Mutating a nanobody against a DUF1987 domain-containing protein

The starting design was a 124-residue nanobody (VHH) modelled against an N-terminal strand, its flanking loops and a nearby helix of the target, a DUF1987 domain-containing protein from the Bacteroidota/Chlorobiota group. All structures and binding effects described here were computed, not measured.

Target sequence: MSEDLKIDGTEDSPTIELNAERGEIVISGRSLPEDAFSFYAPVMNWISSYISSPKSESVFIFKLEYFNTASAKQIFKIVGMANDLSKTHKVSVKWYYDEGDRDMLSSGERFSKLTNLPFEYIQN

Starting nanobody: QVQLVESGGSLVQPGGSLRLSCAASGRTSSIKSMGWFRQAPGKEREFVAAILFGFDLINYADSAKGRFTLSRDNTKNTVYLQMNSLKPDDTAVYYCAALDRNELRYRAEYYDYWGQGTQVTVSS

Here is the predicted structure of the unmutated complex.
């Protein structure tokens, strides 16, 4: 059974809000955790559990101000799990970026190229 | 139904160290996270550190990073706060708090269970 997972963010780690009842996966803020693998481990476990009994529609929402290379690897894994789920269920990605932040927008576009997921790019 | 008891508060000189303990009793199996807050005279309770059980994910307030270490007993009913390099600004009543939800929160109003507090005084 997937419980909700909610972690308040820091200056260097994102806010995590994972809601099984709504099929909503939200990662926001800044992602520079000291150990990205360990920080994201609860998120990976939650998503794996959610996927075993998912809602008919799931939305993955990235509202990231910044993320480092180690976090990018974890985000790639999350997007990969979303892509796998999309083979049997409706899945979409909402990728937020600040006005003028071409690096964040380009990052979303690069992740999108690795999947068949519909990405919606939303300017803050 | 869950009781939290803090201990270890004392008077110390600037630069000193203290180790606080929080023992949980009662229906402890429902506890999903525990943390420490503090309250200086005339101020609101402020977040210090918290641990999300399951993966032992720990977040610290900026004021605590690098000086305080939160840990927990392998038996999972006791958490500790090792406080090093103490400063007069650390003077406060320290409270243990707990949640029976899979959440790691910074605002005191999210927490279901509270201890009575232990006084830490850092004075030259």
């Amino acid at each position: 059974m997937s419980e909700d997972l909610k972690i308040d963010g820091t200056e260097d780690s994102p806010t995590i809000e994972l809601n099984a009842e709504r099929g909503e996966i939200v990662i926001s803020g800044r992602s520079l955790p000291e150990d990205a693998f360990s920080f994201y481990a609860p998120v990976m476990n939650w998503i794996s559990s959610y996927i075993s009994s998912p809602k008919s529609e799931s939305v993955f929402i990235f509202k990231l101000e910044y993320f480092n290379t180690a976090s990018a690897k974890q985000i790639f894994k999350i997007v990969g799990m979303a892509n796998d789920l999309s083979k049997t269920h409706k899945v979409s990605v909402k990728w937020y970026y600040d006005e003028g932040d071409r690096d964040m927008l380009s990052s979303g576009e690069r992740f999108s190229k690795l999947t068949n997921l519909p990405f919606e790019y939303i300017q803050n | 139904q869950v009781q939290l008891v803090e201990s270890g508060g004392s008077l110390v000189q600037p630069g000193g160290s203290l180790r606080l303990s929080c023992a949980a009793s009662g229906r402890t199996s429902s506890i999903k996270s525990m943390g420490w807050f503090r309250q200086a005279p005339g101020k609101e309770r402020e977040f210090v550190a918290a641990i999300l059980f399951g993966f032992d994910l720990i977040n610290y307030a900026d004021s605590a990073k690098g000086r305080f270490t939160l840990s927990r007993d392998n038996t999972k009913n006791t958490v500790y706060l090792q406080m090093n390099s103490l400063k007069p600004d650390d003077t406060a009543v320290y409270y243990c708090a707990a949640l029976d939800r899979n959440e790691l929160r910074y605002r005191a109003e999210y927490y279901d269970y509270w201890g009575q507090g232990t006084q830490v005084t850092v004075s030259s």

Numbering is sequential along each chain and follows no antibody scheme. The binder's CDR3 ran along the target strand, with backbone hydrogen bonds from N102 to target K6 and from L104 to target K6 and D8. In CDR2, F55 lay against the target helix, L52 and L57 touched target I7, and L57 also reached target F39. Salt bridges joined binder K32 to target E3 and binder R105 to target D8, while binder D62 sat near the like charge of target E11.

Variant 1. The mutations were N59L+N102Y. In CDR2, N59 had hydrogen-bonded to the backbone of target D8 and touched target T10, while N102 in CDR3 had paired with the backbone of target K6. Predicted affinity for this variant went up, and it became the parent sequence. Binder Y102 kept the backbone bond and added packing against target L5, whereas L59 only grazed target I7 and D8. Elsewhere, binder L52 and L57 lost contact with target I7, and binder Y106 lost a hydrogen bond to the target D8 backbone. The new nonpolar contact may have outweighed these losses, but neither mutation was tested alone.

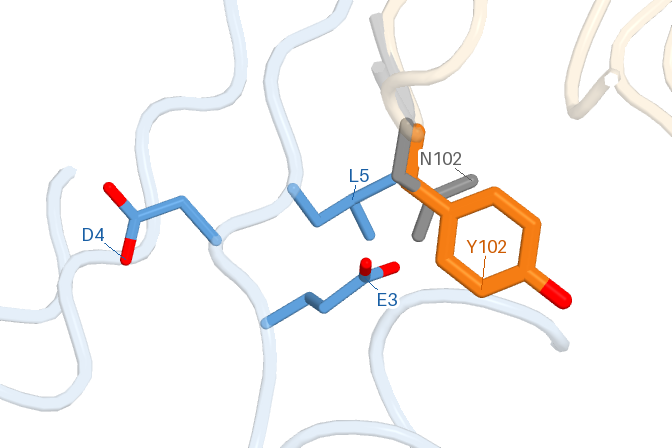
N102Y near target E3, D4 and L5, with the old side chain in gray, the new one in orange and target residues in blue. Only one of the repeated predictions is pictured each time, with dashes for its possible hydrogen bonds; only those that persist from model to model count as bonds in the text.

Variant 2. L104D replaced the CDR3 leucine that rested on target I7 and made backbone bonds to K6 and D8 on either side of it. The mutation lowered predicted affinity sharply, and the parent sequence was kept. The variant could not be placed reliably on the target. Aspartate probably removed hydrophobic packing and put a charge where it would be costly to bury.

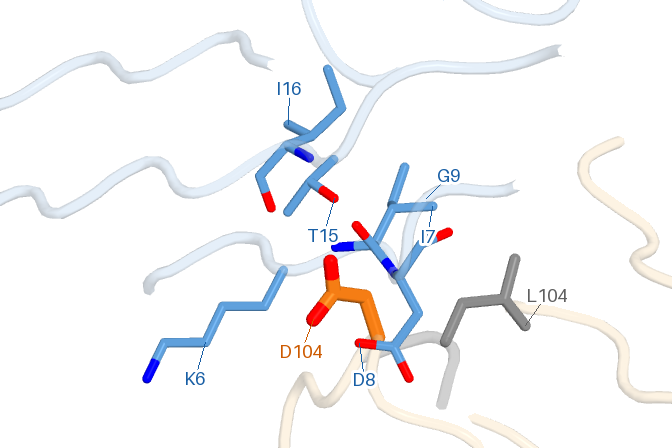
L104D overlaid on the parent's pose, with target K6, I7, D8, G9, T15 and I16.

Variant 3. I31L altered a CDR1 residue that had no consistent contact with the target. Its effect on computed binding was neutral, and it was not carried forward. Leucine made no lasting contact either, so exchanging these similar side chains probably left the interface undisturbed.

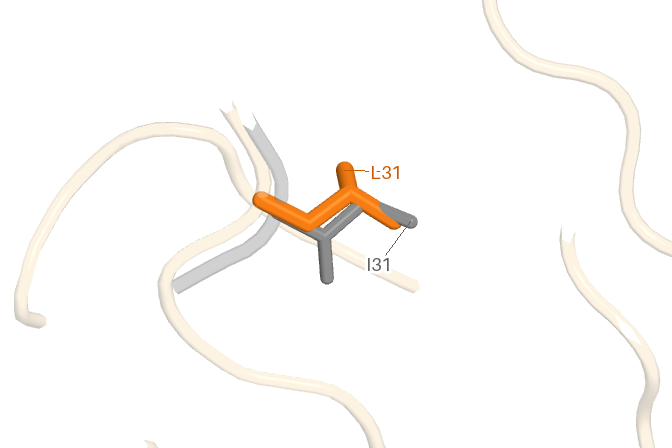
I31L, with no target residue close enough to be drawn.

Variant 4. The binder was changed by F55L, at the CDR2 ring that lay across target A41, P42 and N45. What followed for predicted binding was severe impairment, so F55 stayed. No dependable model of the complex emerged. Leucine is also hydrophobic, but it may be too small to cover this helix surface as a flat ring does.

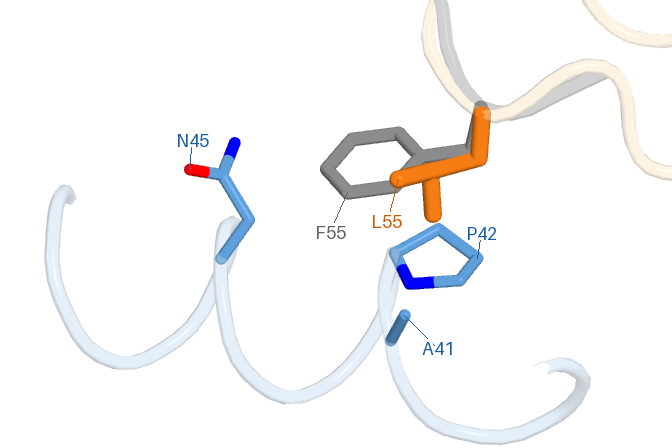
F55L overlaid on the parent's pose, with target A41, P42 and N45.

Variant 5. R105Y replaced a CDR3 arginine that formed a salt bridge with target D8 and lay against target K6, close to its positive charge. Predicted affinity went down steeply, and the mutation was dropped. The binder's position became uncertain. Losing the salt bridge plausibly cost much more than was gained by relieving any repulsion from the lysine.

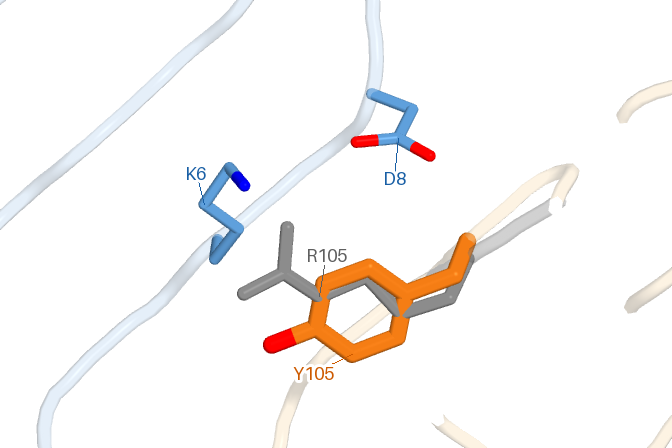
R105Y beside target K6 and D8.

Variant 6. K32R changed a CDR1 lysine that, in the current parent, only brushed target E3. It raised predicted affinity and joined N59L+N102Y in the parent sequence. Binder R32 formed a salt bridge with target E3, restoring a pairing seen in the starting design. Arginine's longer reach and broad charged group probably made the carboxylate easier to engage.

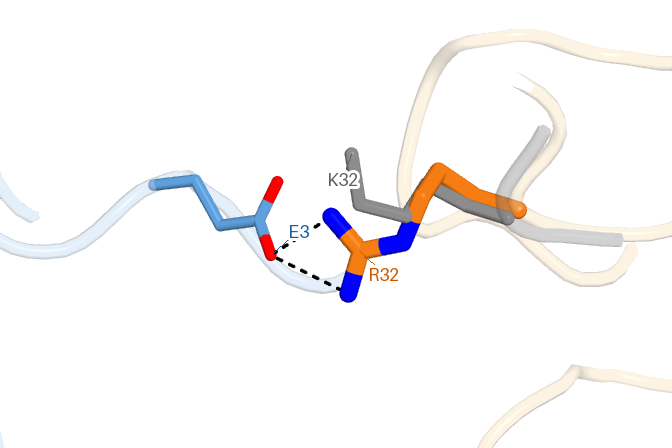
K32R beside target E3.

Variant 7. F55L was tried in the parent that now carried R32, where the phenylalanine still touched target A41, P42 and N45. The effect on modelled binding was strongly negative, and the parent was unchanged. Again the complex had no well-defined arrangement. The same result in two backgrounds suggested that this site needed more than hydrophobicity.

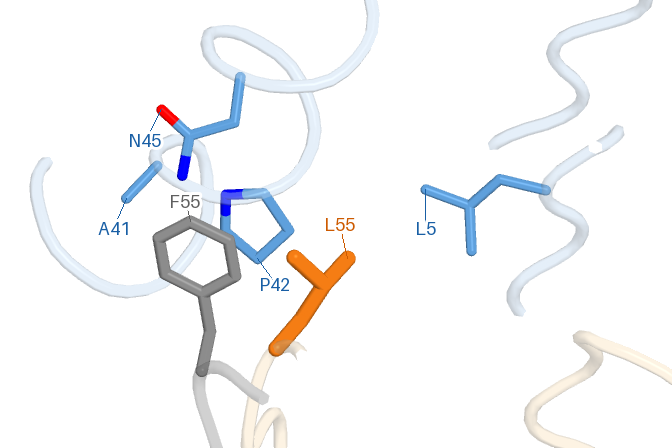
F55L with target L5, A41, P42 and N45.

Variant 8. The binder was changed by L104Y, which put an aromatic ring in place of the leucine on target I7. A large impairment of predicted binding followed, and L104 was retained. The model was too uncertain to assign new contacts. Tyrosine may have been too bulky to fit while the binder's backbone stayed paired with target K6 and D8.

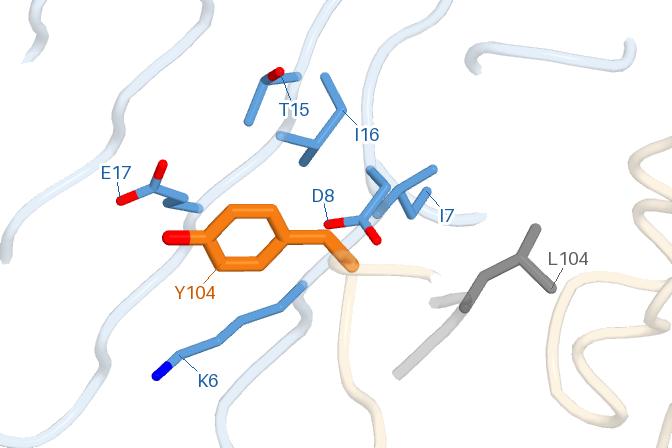
L104Y overlaid on the parent's pose, with target K6, I7, D8, T15, I16 and E17.

Variant 9. F55W enlarged the binder ring that covered target A41, P42 and N45. Predicted affinity went down, and the variant was set aside. Tryptophan touched the same residues, so the contacts alone did not explain the loss. The drop was smaller than with leucine, suggesting that the helix suited an aromatic ring and that phenylalanine was the closer fit.

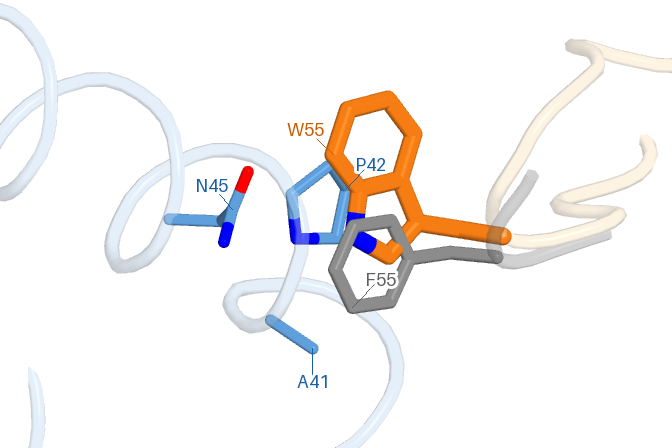
F55W against target A41, P42 and N45.

Variant 10. Y102P+E103R altered neighboring CDR3 residues. Y102 had touched target E3 and L5 and bonded to the backbone of target K6, while E103 had leaned on that same lysine. Together the mutations greatly lowered predicted affinity, and neither was kept. Binder P102 retained only the contact with target E3, and R103 still touched target K6 but now brought a like charge beside it. A salt bridge also appeared between binder K65 and target D12. Proline has no amide hydrogen to donate, which could explain the missing backbone bond, but its share of the loss could not be separated from that of the arginine.

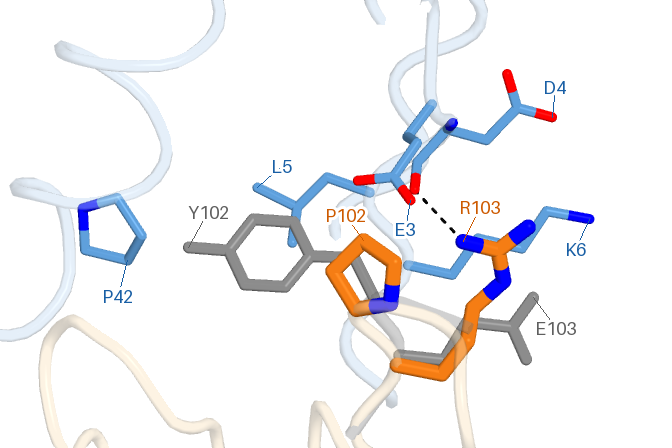
Y102P+E103R with target E3, D4, L5, K6 and P42.

Variant 11. L57M put a longer, more flexible side chain at the CDR2 position touching target F39. The effect on computed binding was negative, so L57 remained. Methionine reached target I7 and P42 as well as F39, and this wider contact did not account for the result. One possibility was that holding a flexible chain in place cost more than the extra packing returned.

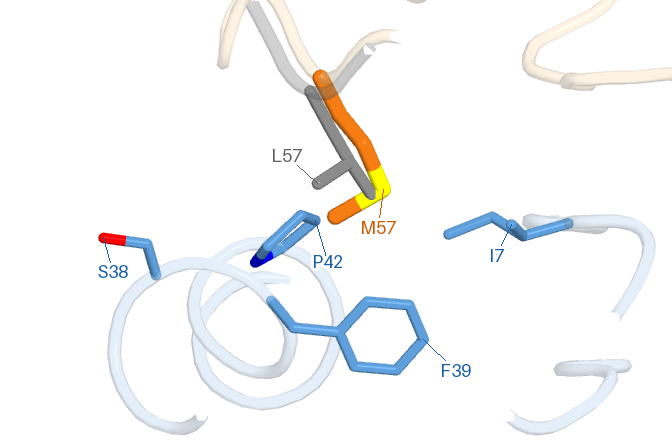
L57M among target I7, S38, F39 and P42.

Variant 12. The binder was changed by Y106S, at a CDR3 tyrosine that lay against target D8 and hydrogen-bonded to it through the binder's backbone. What followed was enhanced predicted binding, and the variant became the parent sequence. Serine kept the backbone bond and added a side-chain hydrogen bond to target D8. The binder's framework residue K65 also gained a salt bridge with target D12. A small hydroxyl side chain probably suited the aspartate better, and removing the ring may have let the framework settle nearer the target loop.

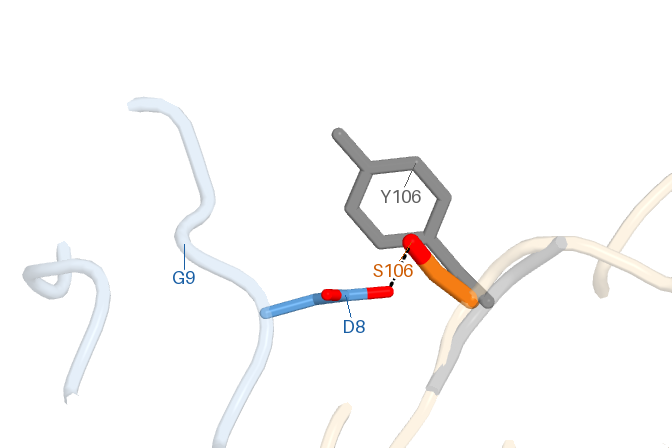
Y106S beside target D8 and G9.

Variant 13. F55R exchanged the binder ring on target A41, P42 and N45 for a long, positively charged side chain. Predicted affinity fell far below that of the parent, which was retained. No trustworthy binding geometry was found. These helix residues offered no negative charge, so arginine likely gave up the ring's packing with little in return.

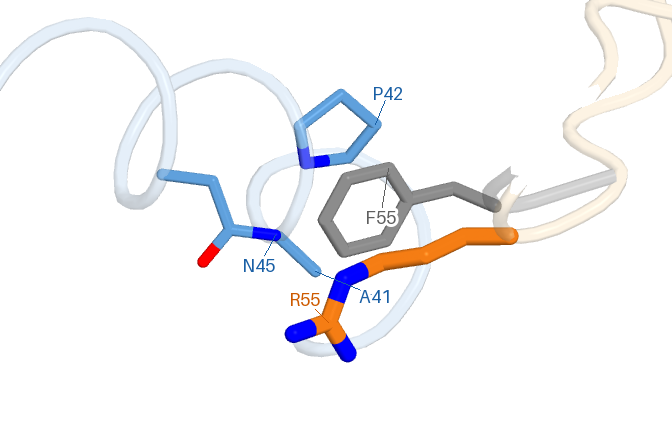
F55R with target A41, P42 and N45.

Variant 14. L104Q placed a neutral, polar side chain at the binder position that packed against target I7 and paired with the backbone of target K6 and D8. It lowered predicted affinity drastically and was not adopted. The binder's placement was left unresolved. Since glutamine is uncharged, charge alone could not explain the losses at this position. The aspartate, tyrosine and glutamine results together pointed to a need for a nonpolar side chain of about leucine's size.

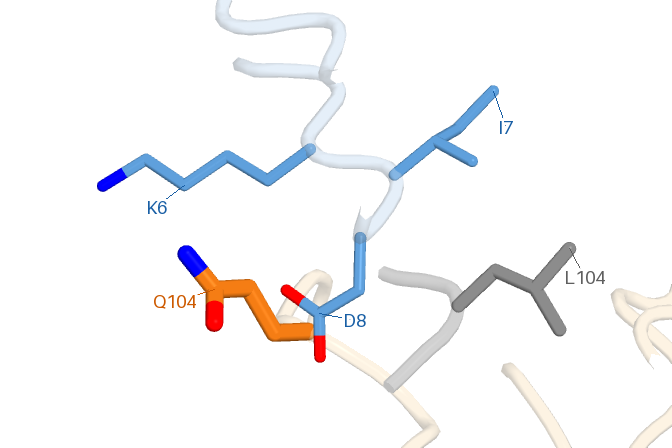
L104Q overlaid on the parent's pose, with target K6, I7 and D8.

Variant 15. Y102E replaced the binder tyrosine that rested on target E3 and L5 and shared a backbone bond with target K6. The effect on predicted binding was negative, and Y102 was kept. Glutamate preserved the backbone bond and the contact with target L5, but set a negative charge near target E3. Repulsion in place of ring packing was the likely cause.

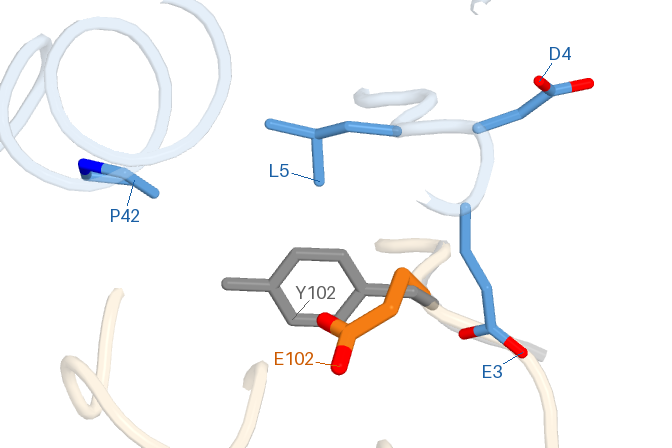
Y102E with target E3, D4, L5 and P42.

The best design overall was variant 12, carrying K32R+N59L+N102Y+Y106S. Its predicted binding was far better than that of the starting design, and its interface was modelled with confidence.

Final sequence: QVQLVESGGSLVQPGGSLRLSCAASGRTSSIRSMGWFRQAPGKEREFVAAILFGFDLILYADSAKGRFTLSRDNTKNTVYLQMNSLKPDDTAVYYCAALDRYELRSRAEYYDYWGQGTQVTVSS

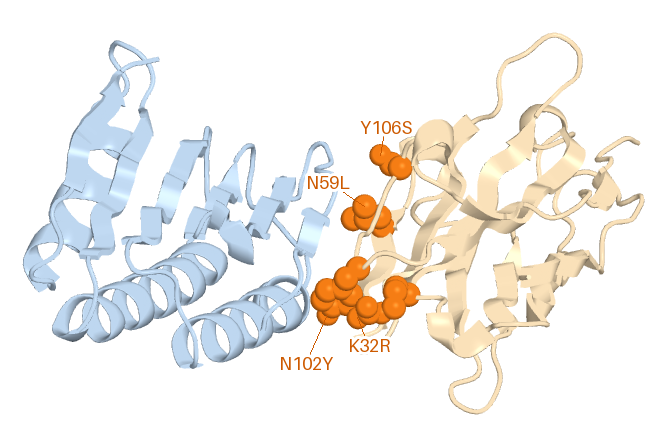
The whole final complex, with the target in pale blue, the binder in pale orange and side chains that differ from the start as orange spheres.

The predictions favored a binder that paired its CDR3 backbone, at positions 102 and 104, with target K6 and D8, and that supplied two well-fitted hydrophobic side chains: leucine at 104 on target I7, and phenylalanine at 55 on target A41, P42 and N45. Around this core they favored partners for the target's acidic loop residues, with binder R32 facing E3, binder R105 and S106 facing D8, and binder K65 facing D12. Tyrosine at 102 covered target E3 and L5, and leucine at 57 suited target F39. The contribution of binder L59 was never isolated.

The predictions disfavored polar, charged or bulky replacements at binder position 104, nonaromatic residues at 55 and, less severely, tryptophan there. They also argued against methionine at 57, exchanging R105 for tyrosine, an acidic residue at 102, and proline at 102 combined with arginine at 103.